# Shaping a nanobody against a bacterial thioredoxin

The target is thioredoxin from Saganbacteria, possibly a single domain of the full protein. Its binding site combines the region around a tryptophan-cysteine motif with neighboring helices, loops and a strand.

Target sequence: MHNYQSTKGISDLSVALKSGRPVVVKLGADWCPPCRQMKPILTELKQELDGKAVILDLDIEKNRDLAKQFKVTLIPTTIFYDKSGKVKSVKVGFLSKQQIKRELGL

Starting nanobody sequence: DVQLQESGGGLVQAGGSLRLSCAASGSIGFFYAMGWWRQAPGKEREFVARIDFGNVTKLADSVKGRFTISIDSAENTLALQMNRLKPEDTAVYYCFARSPNKYWGQGTQVTVSS

Co-folded model of the target and the binder:
């Protein structure tokens, strides 16, 4: 059996949810200052957690169906999925690297 | 179009409390900050409280220790808990929300009698 381990290149939510790894989805916008503050954090986490989690930084205006599913109006909003693809939690507001790792159980 | 709807205003005796709420509705509004401003008769609108979704809150000096701003992410509502109300807190209270544009509610009257 071959466990394929890299996750940093995954950009599609449906692919991410089938990866067997926890998934973090941040919904935001470039005009949103706290969303921009999270970008370098998420870039770092993609490298640090390669093979351990999938990190997606999504534009909420390009992902309106997802925004509607979770009734998102306040950004940034971060959705945490467990390794089986089920929603674990939804967090509104800026999250630090430590807060994201804690939510992932790391 | 985005609509902000305030509720919870009313008449209260000095020393009392009120809780204001603000709900955002309409198709397709996304905000990174929300807050409260107020306007007393004959005065300019003044800042009361703001919560940025970078988890930073700011309160006007005149309400620190008496007012608390919070957000209910499950209900997508902004709240302003107003304690130890004084007659000088009498005003119309407006919810605002921030995206590239500023959005304002229609206001809710708070009247504090002595």
């Amino acid at each position: 059996m071959h466990n394929y381990q890299s996750t940093k290149g995954i950009s599609d939510l449906s692919v991410a949810l089938k990866s067997g790894r926890p998934v973090v989805v941040k919904l935001g916008a470039d005009w949103c200052p706290p969303c921009r503050q999270m970008k370098p954090i998420l870039t770092e986490l993609k490298q640090e957690l390669d093979g351990k989690a999938v990190i997606l930084d999504l534009d909420i205006e390009k992902n309106r169906d997802l925004a509607k599913q979770f009734k998102v109006t306040l950004i940034p909003t971060t959705i945490f999925y467990d390794k089986s693809g089920k929603v674990k939690s939804v967090k509104v507001g800026f999250l630090s690297k430590q807060q994201i790792k804690r939510e992932l159980g790391l | 179009d985005v609509q902000l709807q305030e509720s919870g205003g009313g008449l209260v005796q000095a020393g009392g409390s009120l809780r204001l709420s603000c709900a955002a509705s309409g198709s397709i509004g996304f905000f990174y900050a929300m807050g409260w401003w107020r306007q007393a008769p004959g005065k300019e609108r003044e800042f009361v409280a703001r919560i940025d979704f970078g988890n930073v809150t700011k309160l006007a000096d005149s309400v620190k220790g008496r007012f608390t701003i919070s957000i209910d992410s499950a209900e997508n509502t902004l709240a302003l808990q107003m304690n130890r109300l004084k007659p000088e807190d009498t005003a119309v209270y407006y919810c605002f929300a921030r995206s590239p544009n500023k959005y304002w509610g229609q206001g809710t009257q708070v009247t504090v009698s002595s």

On the target, the site comprises Trp31 to Pro34, a helical patch of Ile60, Glu61, Arg64 and Ala67, the loop from Lys71 to Pro76, and Val92 to Phe94. Numbering is sequential along each chain and follows no antibody scheme. All binding effects and structures here are calculated, not measured.

Every mutation is in the binder, within its three recognition loops, CDR1 to CDR3. Each mutant is built on and compared with the template, the best design so far.

## Mutant 1: G29L

Gly29 in CDR1 only grazes target Thr73. What does a leucine side chain do here?

Result: Predicted affinity is about the same, and the template keeps glycine. Leucine also just brushes Thr73, while binder Ser99 loses contact with target Trp31. The added bulk seems to find little use.

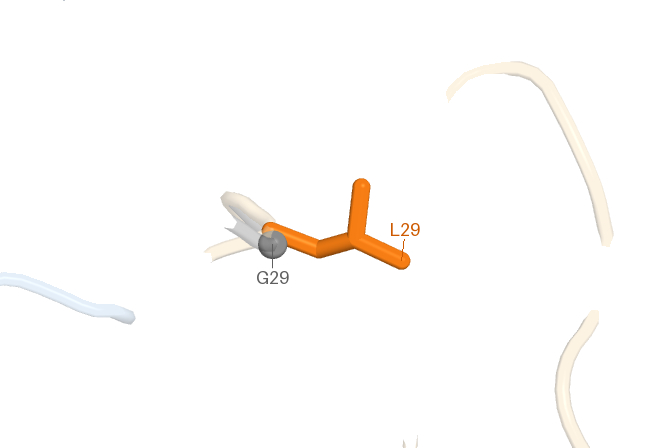
G29L, with no target residue near enough to draw; close-ups show old side chains in gray, new ones in orange and target residues in blue. Dashes in these pictures mark polar contacts in a single prediction; the description keeps to bonds found in a majority of the models.

## Mutant 2: F53V, G54S

In CDR2, Phe53 shares a backbone hydrogen bond with target Phe94, which Gly54 skims. How do valine and serine compare?

Result: The pair is predicted to weaken binding. Val53 keeps the bond and rests against target Pro34 and Pro76, while Ser54 brushes target Gly93 and Phe94. These contacts do not explain the decline.

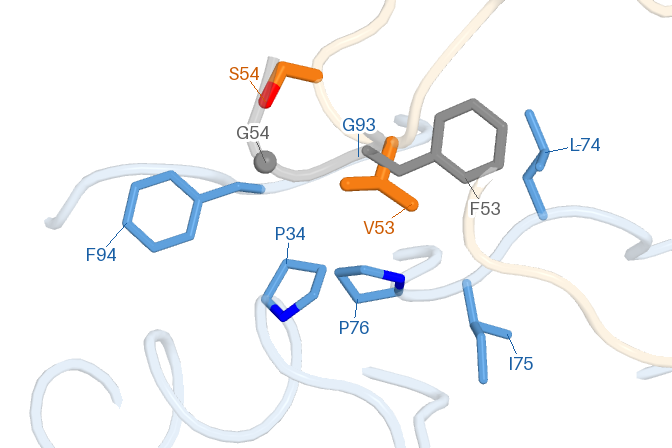
F53V and G54S beside target Pro34, Leu74 to Pro76, Gly93 and Phe94.

## Mutant 3: F30Q, F31T, Y32S

In CDR1, Phe30 lies against target Ile60, Glu61, Ala67, Val72 and Ile75. Phe31 pairs its backbone with target Thr73 and Ile75, and Tyr32 covers target Trp31 to Pro34. What happens when smaller polar groups replace all three rings?

Result: Predicted affinity falls sharply. The mutant cannot be reliably placed on the target, suggesting that the rings, as a group, anchor the binder.

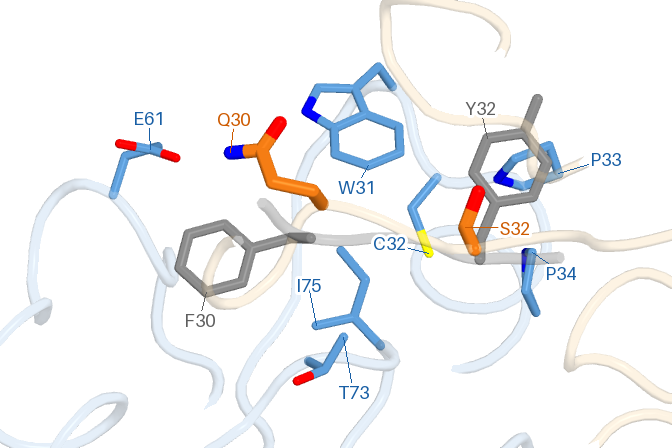
F30Q and Y32S with target Trp31 to Pro34, Glu61, Thr73 and Ile75.

## Mutant 4: F31D

Binder Phe31 bonds to target Thr73 and Ile75 through its backbone. What follows from changing its side chain to aspartate?

Result: This is a poorer predicted binder. The pose shifts: Asp31 moves to target Pro33 and Pro34, binder Ile28 takes over the backbone bonds, and binder Phe30 leaves target Ile60, Glu61 and Ala67. A charge may be too costly to bury in the original position.

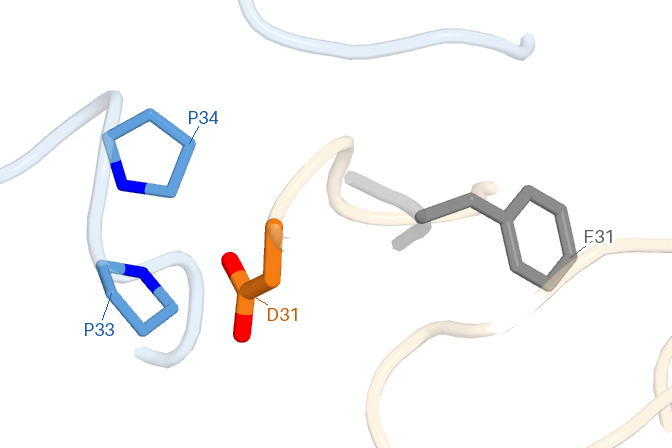
F31D near target Pro33 and Pro34, with the old binder laid onto the new pose.

## Mutant 5: P100R

Pro100 in CDR3 leans on target Trp31. How does a long, positively charged arginine fare there?

Result: P100R is predicted to strengthen binding and enters the template. Arg100 keeps the tryptophan contact and adds a salt bridge to target Glu61. Arginine probably suits the spot because it can lie along a ring while reaching a nearby acid.

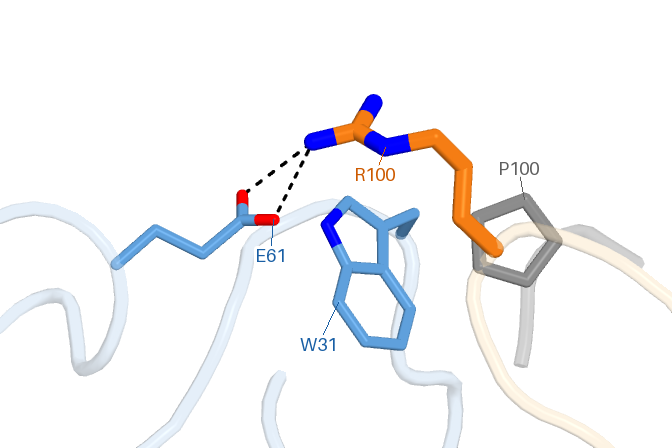
P100R with target Trp31 and Glu61.

## Mutant 6: G29F, S99G

Binder Gly29 hardly reaches target Thr73, and binder Ser99 starts out against target Trp31. What comes of adding a ring at one position and removing the side chain at the other?

Result: Predicted affinity rises, and both mutations are carried forward. Phe29 settles against target Thr73, which binder Asn76 no longer packs against, and Gly99 only grazes Trp31. The ring contact or a more flexible CDR3 could be responsible.

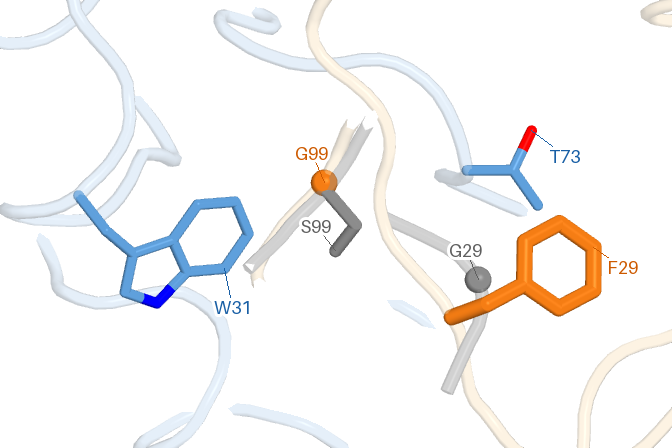
G29F and S99G with target Trp31 and Thr73.

## Mutant 7: Y32R

Binder Tyr32 spans target Trp31, Cys32, Pro33 and Pro34. What does arginine make of this surface?

Result: The calculation strongly disfavors it. Arg32 retains the first three contacts but misses Pro34, and binder Phe30 loses target Val72. This largely nonpolar patch probably suits a flat ring better than a flexible, charged chain.

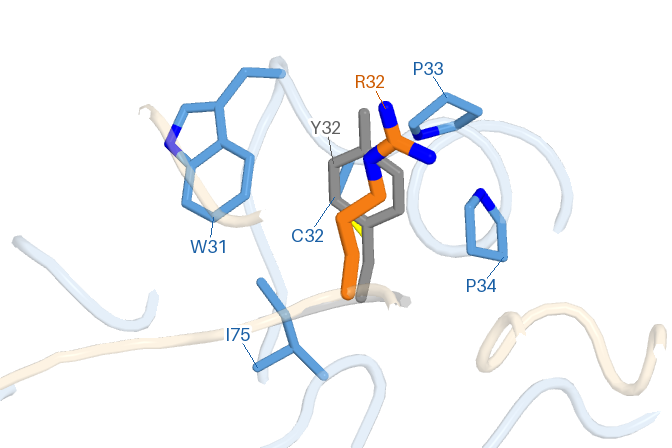
Y32R with target Trp31 to Pro34 and Ile75.

## Mutant 8: F31D, Y32K

Besides making its backbone bonds, binder Phe31 now contacts target Leu74, while Tyr32 covers target Trp31 to Pro34. How do two opposite charges behave in their place?

Result: Binding is predicted to weaken greatly. In a shifted pose, Asp31 meets target Trp31, Cys32 and Ile75, and Lys32 has no stable partner. Binder Phe29 replaces Phe30 against target Ile60 and Ala67. The charges appear incompatible with the loop's original seating.

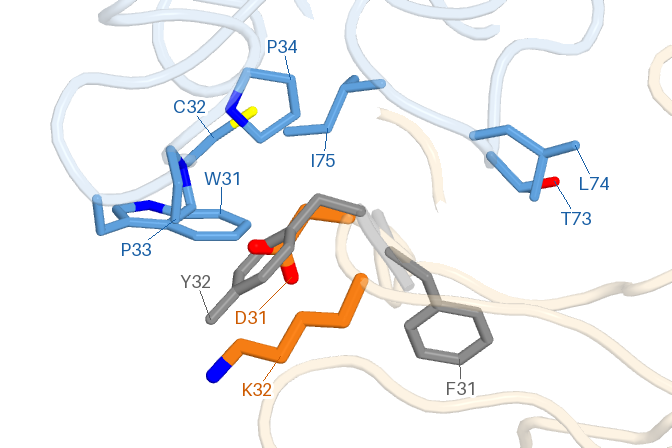
F31D and Y32K with target Trp31 to Pro34 and Thr73 to Ile75.

## Mutant 9: F29M, G54D, R100T

Binder Phe29 rests on target Thr73, Gly54 skims target Pro34 and Phe94, and Arg100 engages target Trp31 and Glu61. What do methionine, aspartate and threonine do together?

Result: They make a much poorer predicted binder. Thr100 keeps Trp31 but lacks the salt bridge, and Met29 and Asp54 make only glancing contact. Binder Asn55 also loses its hydrogen bond to target Phe94. Several losses probably add up.

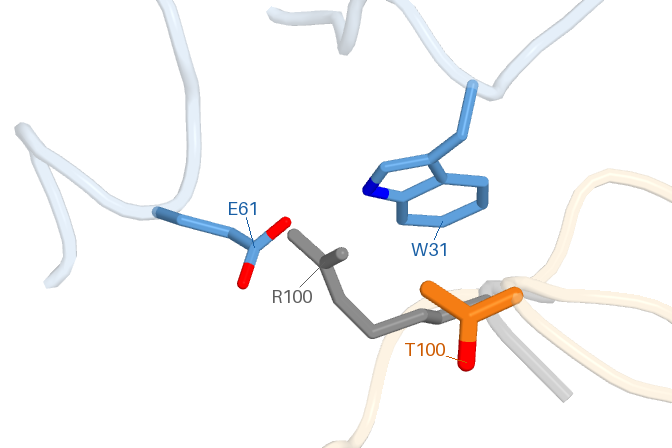
R100T with target Trp31 and Glu61.

## Mutant 10: F53I, N55Y, R100W

Binder Phe53 contacts target Leu74 and, like Asn55, bonds to the backbone of target Phe94. Arg100 links target Trp31 and Glu61. What if they become isoleucine, tyrosine and tryptophan?

Result: Predicted affinity falls steeply. No dependable arrangement of the complex emerges, so contacts cannot identify the cause, although tryptophan cannot form arginine's salt bridge.

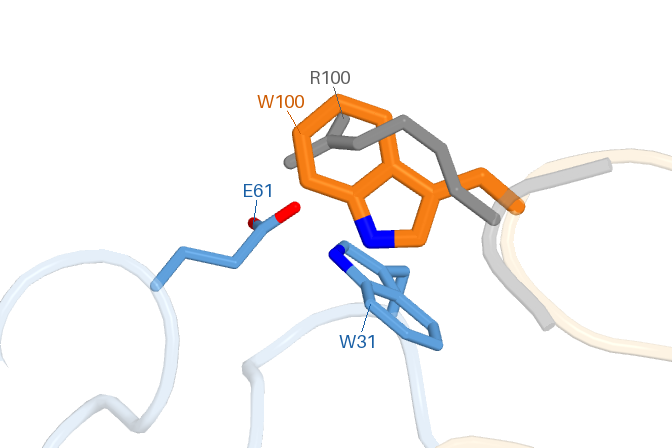
R100W near target Trp31 and Glu61, with the mutant laid onto the template's pose.

## Mutant 11: F29H

Binder Phe29 lies against target Thr73. Does a smaller, more polar ring make a difference?

Result: The calculation finds little to choose between them, and phenylalanine stays. His29 makes the same contact, suggesting that this position does not need a strongly hydrophobic ring.

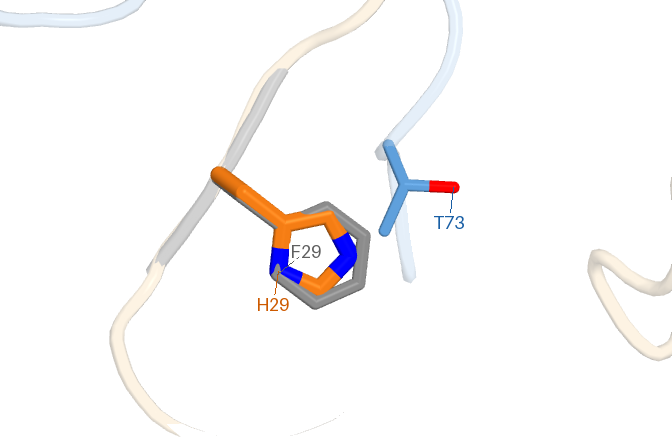
F29H with target Thr73.

## Mutant 12: F31Y, Y32N, F53I

Binder Phe31 and Phe53 both make backbone bonds and touch target Leu74, while Tyr32 covers target Trp31 to Pro34. How do tyrosine, asparagine and isoleucine serve instead?

Result: The combination is heavily disfavored by the calculation. Tyr31 adds a hydrogen bond to target Thr73, but Asn32 makes only faint contacts, and Ile53 meets target Pro34 without bonding to Phe94. The losses at binder positions 32 and 53 plausibly outweigh the new bond.

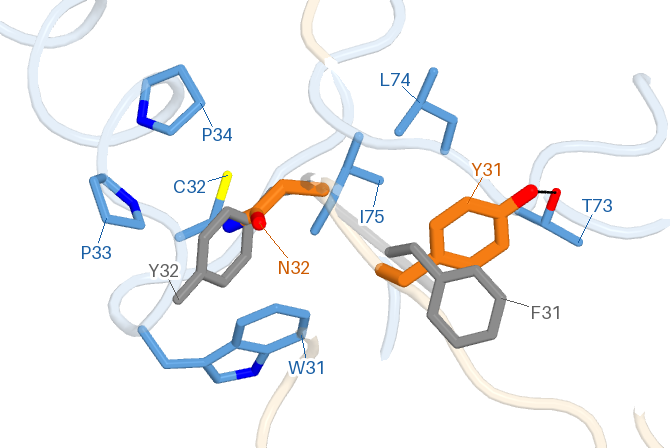
F31Y and Y32N with target Trp31 to Pro34 and Thr73 to Ile75.

## Mutant 13: Y32R, G54S, N55P

Binder Tyr32 spans target Trp31 to Pro34, Gly54 brushes target Pro34 and Phe94, and Asn55 bonds to Phe94's backbone. What does arginine do in company with serine and proline?

Result: This mutant is a far poorer predicted binder. Arg32 again misses target Pro34, although Ser54 now reaches it, and Pro55 loses the hydrogen bond. Given mutant 7, Y32R could explain much of the drop.

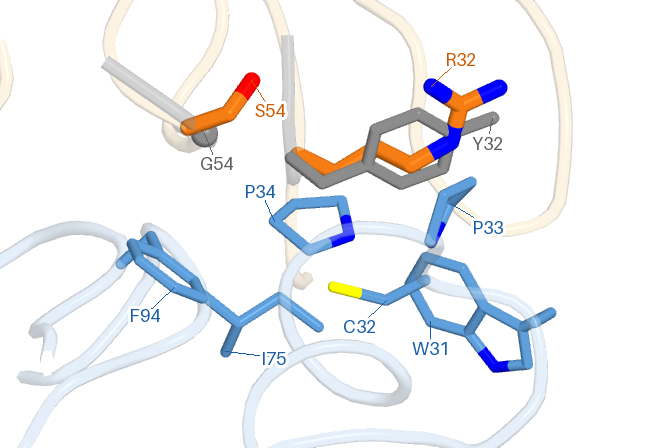
Y32R and G54S with target Trp31 to Pro34, Ile75 and Phe94.

## Mutant 14: F53L, G99N, R100W

Binder Phe53 engages target Leu74 and Phe94. Gly99 grazes target Trp31, which Arg100 contacts while pairing with target Glu61. Where do leucine, asparagine and tryptophan take the design?

Result: They are predicted to weaken binding severely, and the binder's placement becomes uncertain. Mutant 10 also replaces Phe53 and Arg100, making those positions likely contributors, but neither mutant separates them.

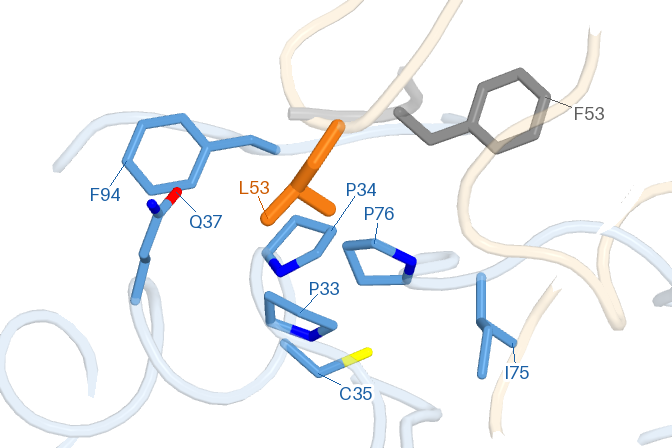
F53L near target Pro33 to Cys35, Gln37, Ile75, Pro76 and Phe94, with the mutant laid onto the template's pose.

## Mutant 15: I28N, F30Y, M34L

In CDR1, Ile28 touches target Arg64, Phe30 sits among target Ile60, Glu61, Ala67, Val72 and Ile75, and Met34 scarcely reaches target Leu74. What do asparagine, tyrosine and leucine change?

Result: The calculation favors this mutant, which becomes the template. Asn28 keeps Arg64, Tyr30 keeps all the ring's partners except Val72, and Leu34 packs against Leu74. Closer nonpolar packing may help, as may polar groups near the charged helical patch, but no single mutation can be credited.

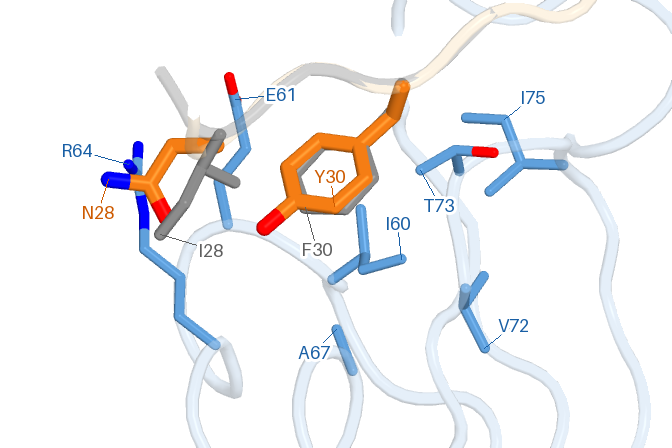
F30Y and I28N with target Ile60, Glu61, Arg64, Ala67, Val72, Thr73 and Ile75.

## Mutant 16: Y30N, F31L

Binder Tyr30 contacts target Ile60, Glu61, Ala67 and Ile75, and Phe31 runs along target Thr73 to Ile75. How do asparagine and leucine compare?

Result: Predicted affinity falls. Asn30 gains hydrogen bonds to target Arg64 and the Val72 backbone but loses Glu61 and Ala67. Leu31 keeps the backbone bonds but loses target Leu74. The new bonds apparently do not repay the lost packing.

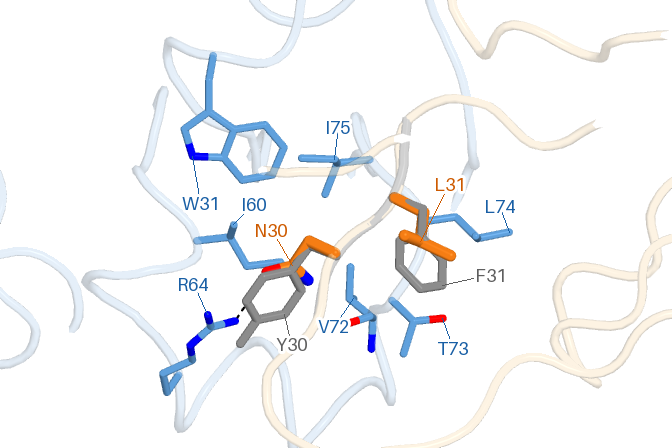
Y30N and F31L with target Trp31, Ile60, Arg64 and Val72 to Ile75.

## Mutant 17: F29K, F31V, N55V

Binder Phe29 and Phe31 rest on target Thr73 and Leu74, respectively, and Asn55 bonds to target Phe94. What is the effect of a lysine and two valines?

Result: Binding is predicted to be much weaker. Lys29 only skims the target loop, Val31 keeps its backbone bonds but loses Leu74, and Val55 lacks the bond to Phe94. Hydrogen bonds gained by binder Ser27 and Asn76 seem insufficient to compensate.

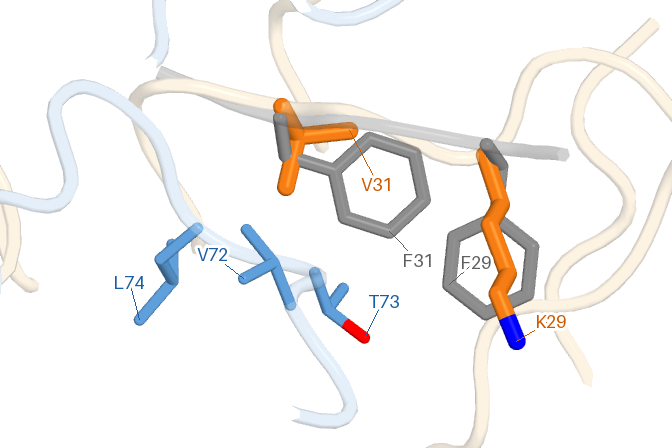
F31V and F29K with target Val72, Thr73 and Leu74.

## Mutant 18: N28V, F31I

Binder Asn28 leans on target Arg64, and Phe31 lies along target Thr73 to Ile75. How do two branched, nonpolar side chains fare?

Result: The calculation disfavors them. Val28 hardly reaches Arg64, while Ile31 preserves both the backbone bonds and the Leu74 contact. Either the looser contact with Arg64 or the missing ring could be responsible.

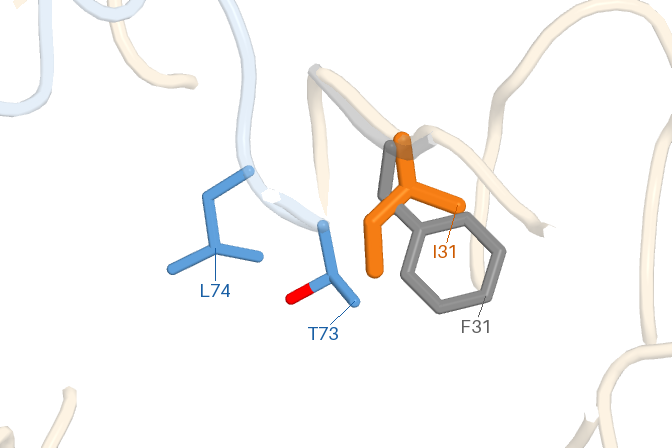
F31I with target Thr73 and Leu74.

## Mutant 19: L34F, G54D

Binder Leu34 contacts target Leu74, and Gly54 skims target Pro34 and Phe94. What do a ring and an acid bring?

Result: This is a poorer predicted binder, so the template stands. Phe34 still meets Leu74 and Asp54 brushes Phe94, but binder Phe31 loses Leu74 and binder Asn55 loses its hydrogen bond. Each larger side chain may disturb a neighbor.

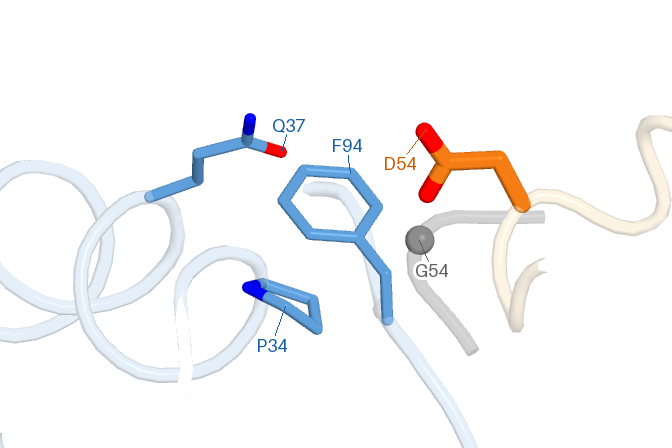
G54D with target Pro34, Gln37 and Phe94.

## What this target wants from a binder

The best design overall is mutant 15, a far better predicted binder than the start, with a confidently modelled interface. It carries I28N, G29F, F30Y, M34L, S99G and P100R.

Final sequence: DVQLQESGGGLVQAGGSLRLSCAASGSNFYFYALGWWRQAPGKEREFVARIDFGNVTKLADSVKGRFTISIDSAENTLALQMNRLKPEDTAVYYCFARGRNKYWGQGTQVTVSS

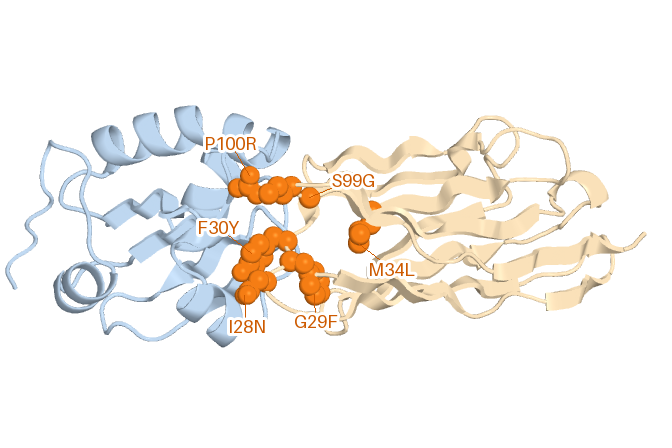
The final complex, with the target pale blue, the binder pale orange and side chains that differ from the start as orange spheres.

The predictions favor an aromatic core in CDR1: tyrosine or phenylalanine at 30 against the target's helical patch, phenylalanine at 31 with backbone bonds to target Thr73 and Ile75, and tyrosine at 32 across target Trp31 to Pro34. In CDR3 they favor arginine at 100, reaching target Trp31 and Glu61. Single mutations support the choices at 31, 32 and 100, and binder position 29 accepts histidine about as well as phenylalanine.

Other preferences are less certain because they rest on combined mutations. These are binder Asn28 beside target Arg64, Leu34 against target Leu74, glycine at 99, and the CDR2 run of Phe53, Gly54 and Asn55 beside target Phe94.

The calculations argue against aspartate at binder position 31, positive charge at 32, small polar replacements for the core rings, and combinations that give up the salt bridge to target Glu61 or the hydrogen bonds to target Phe94.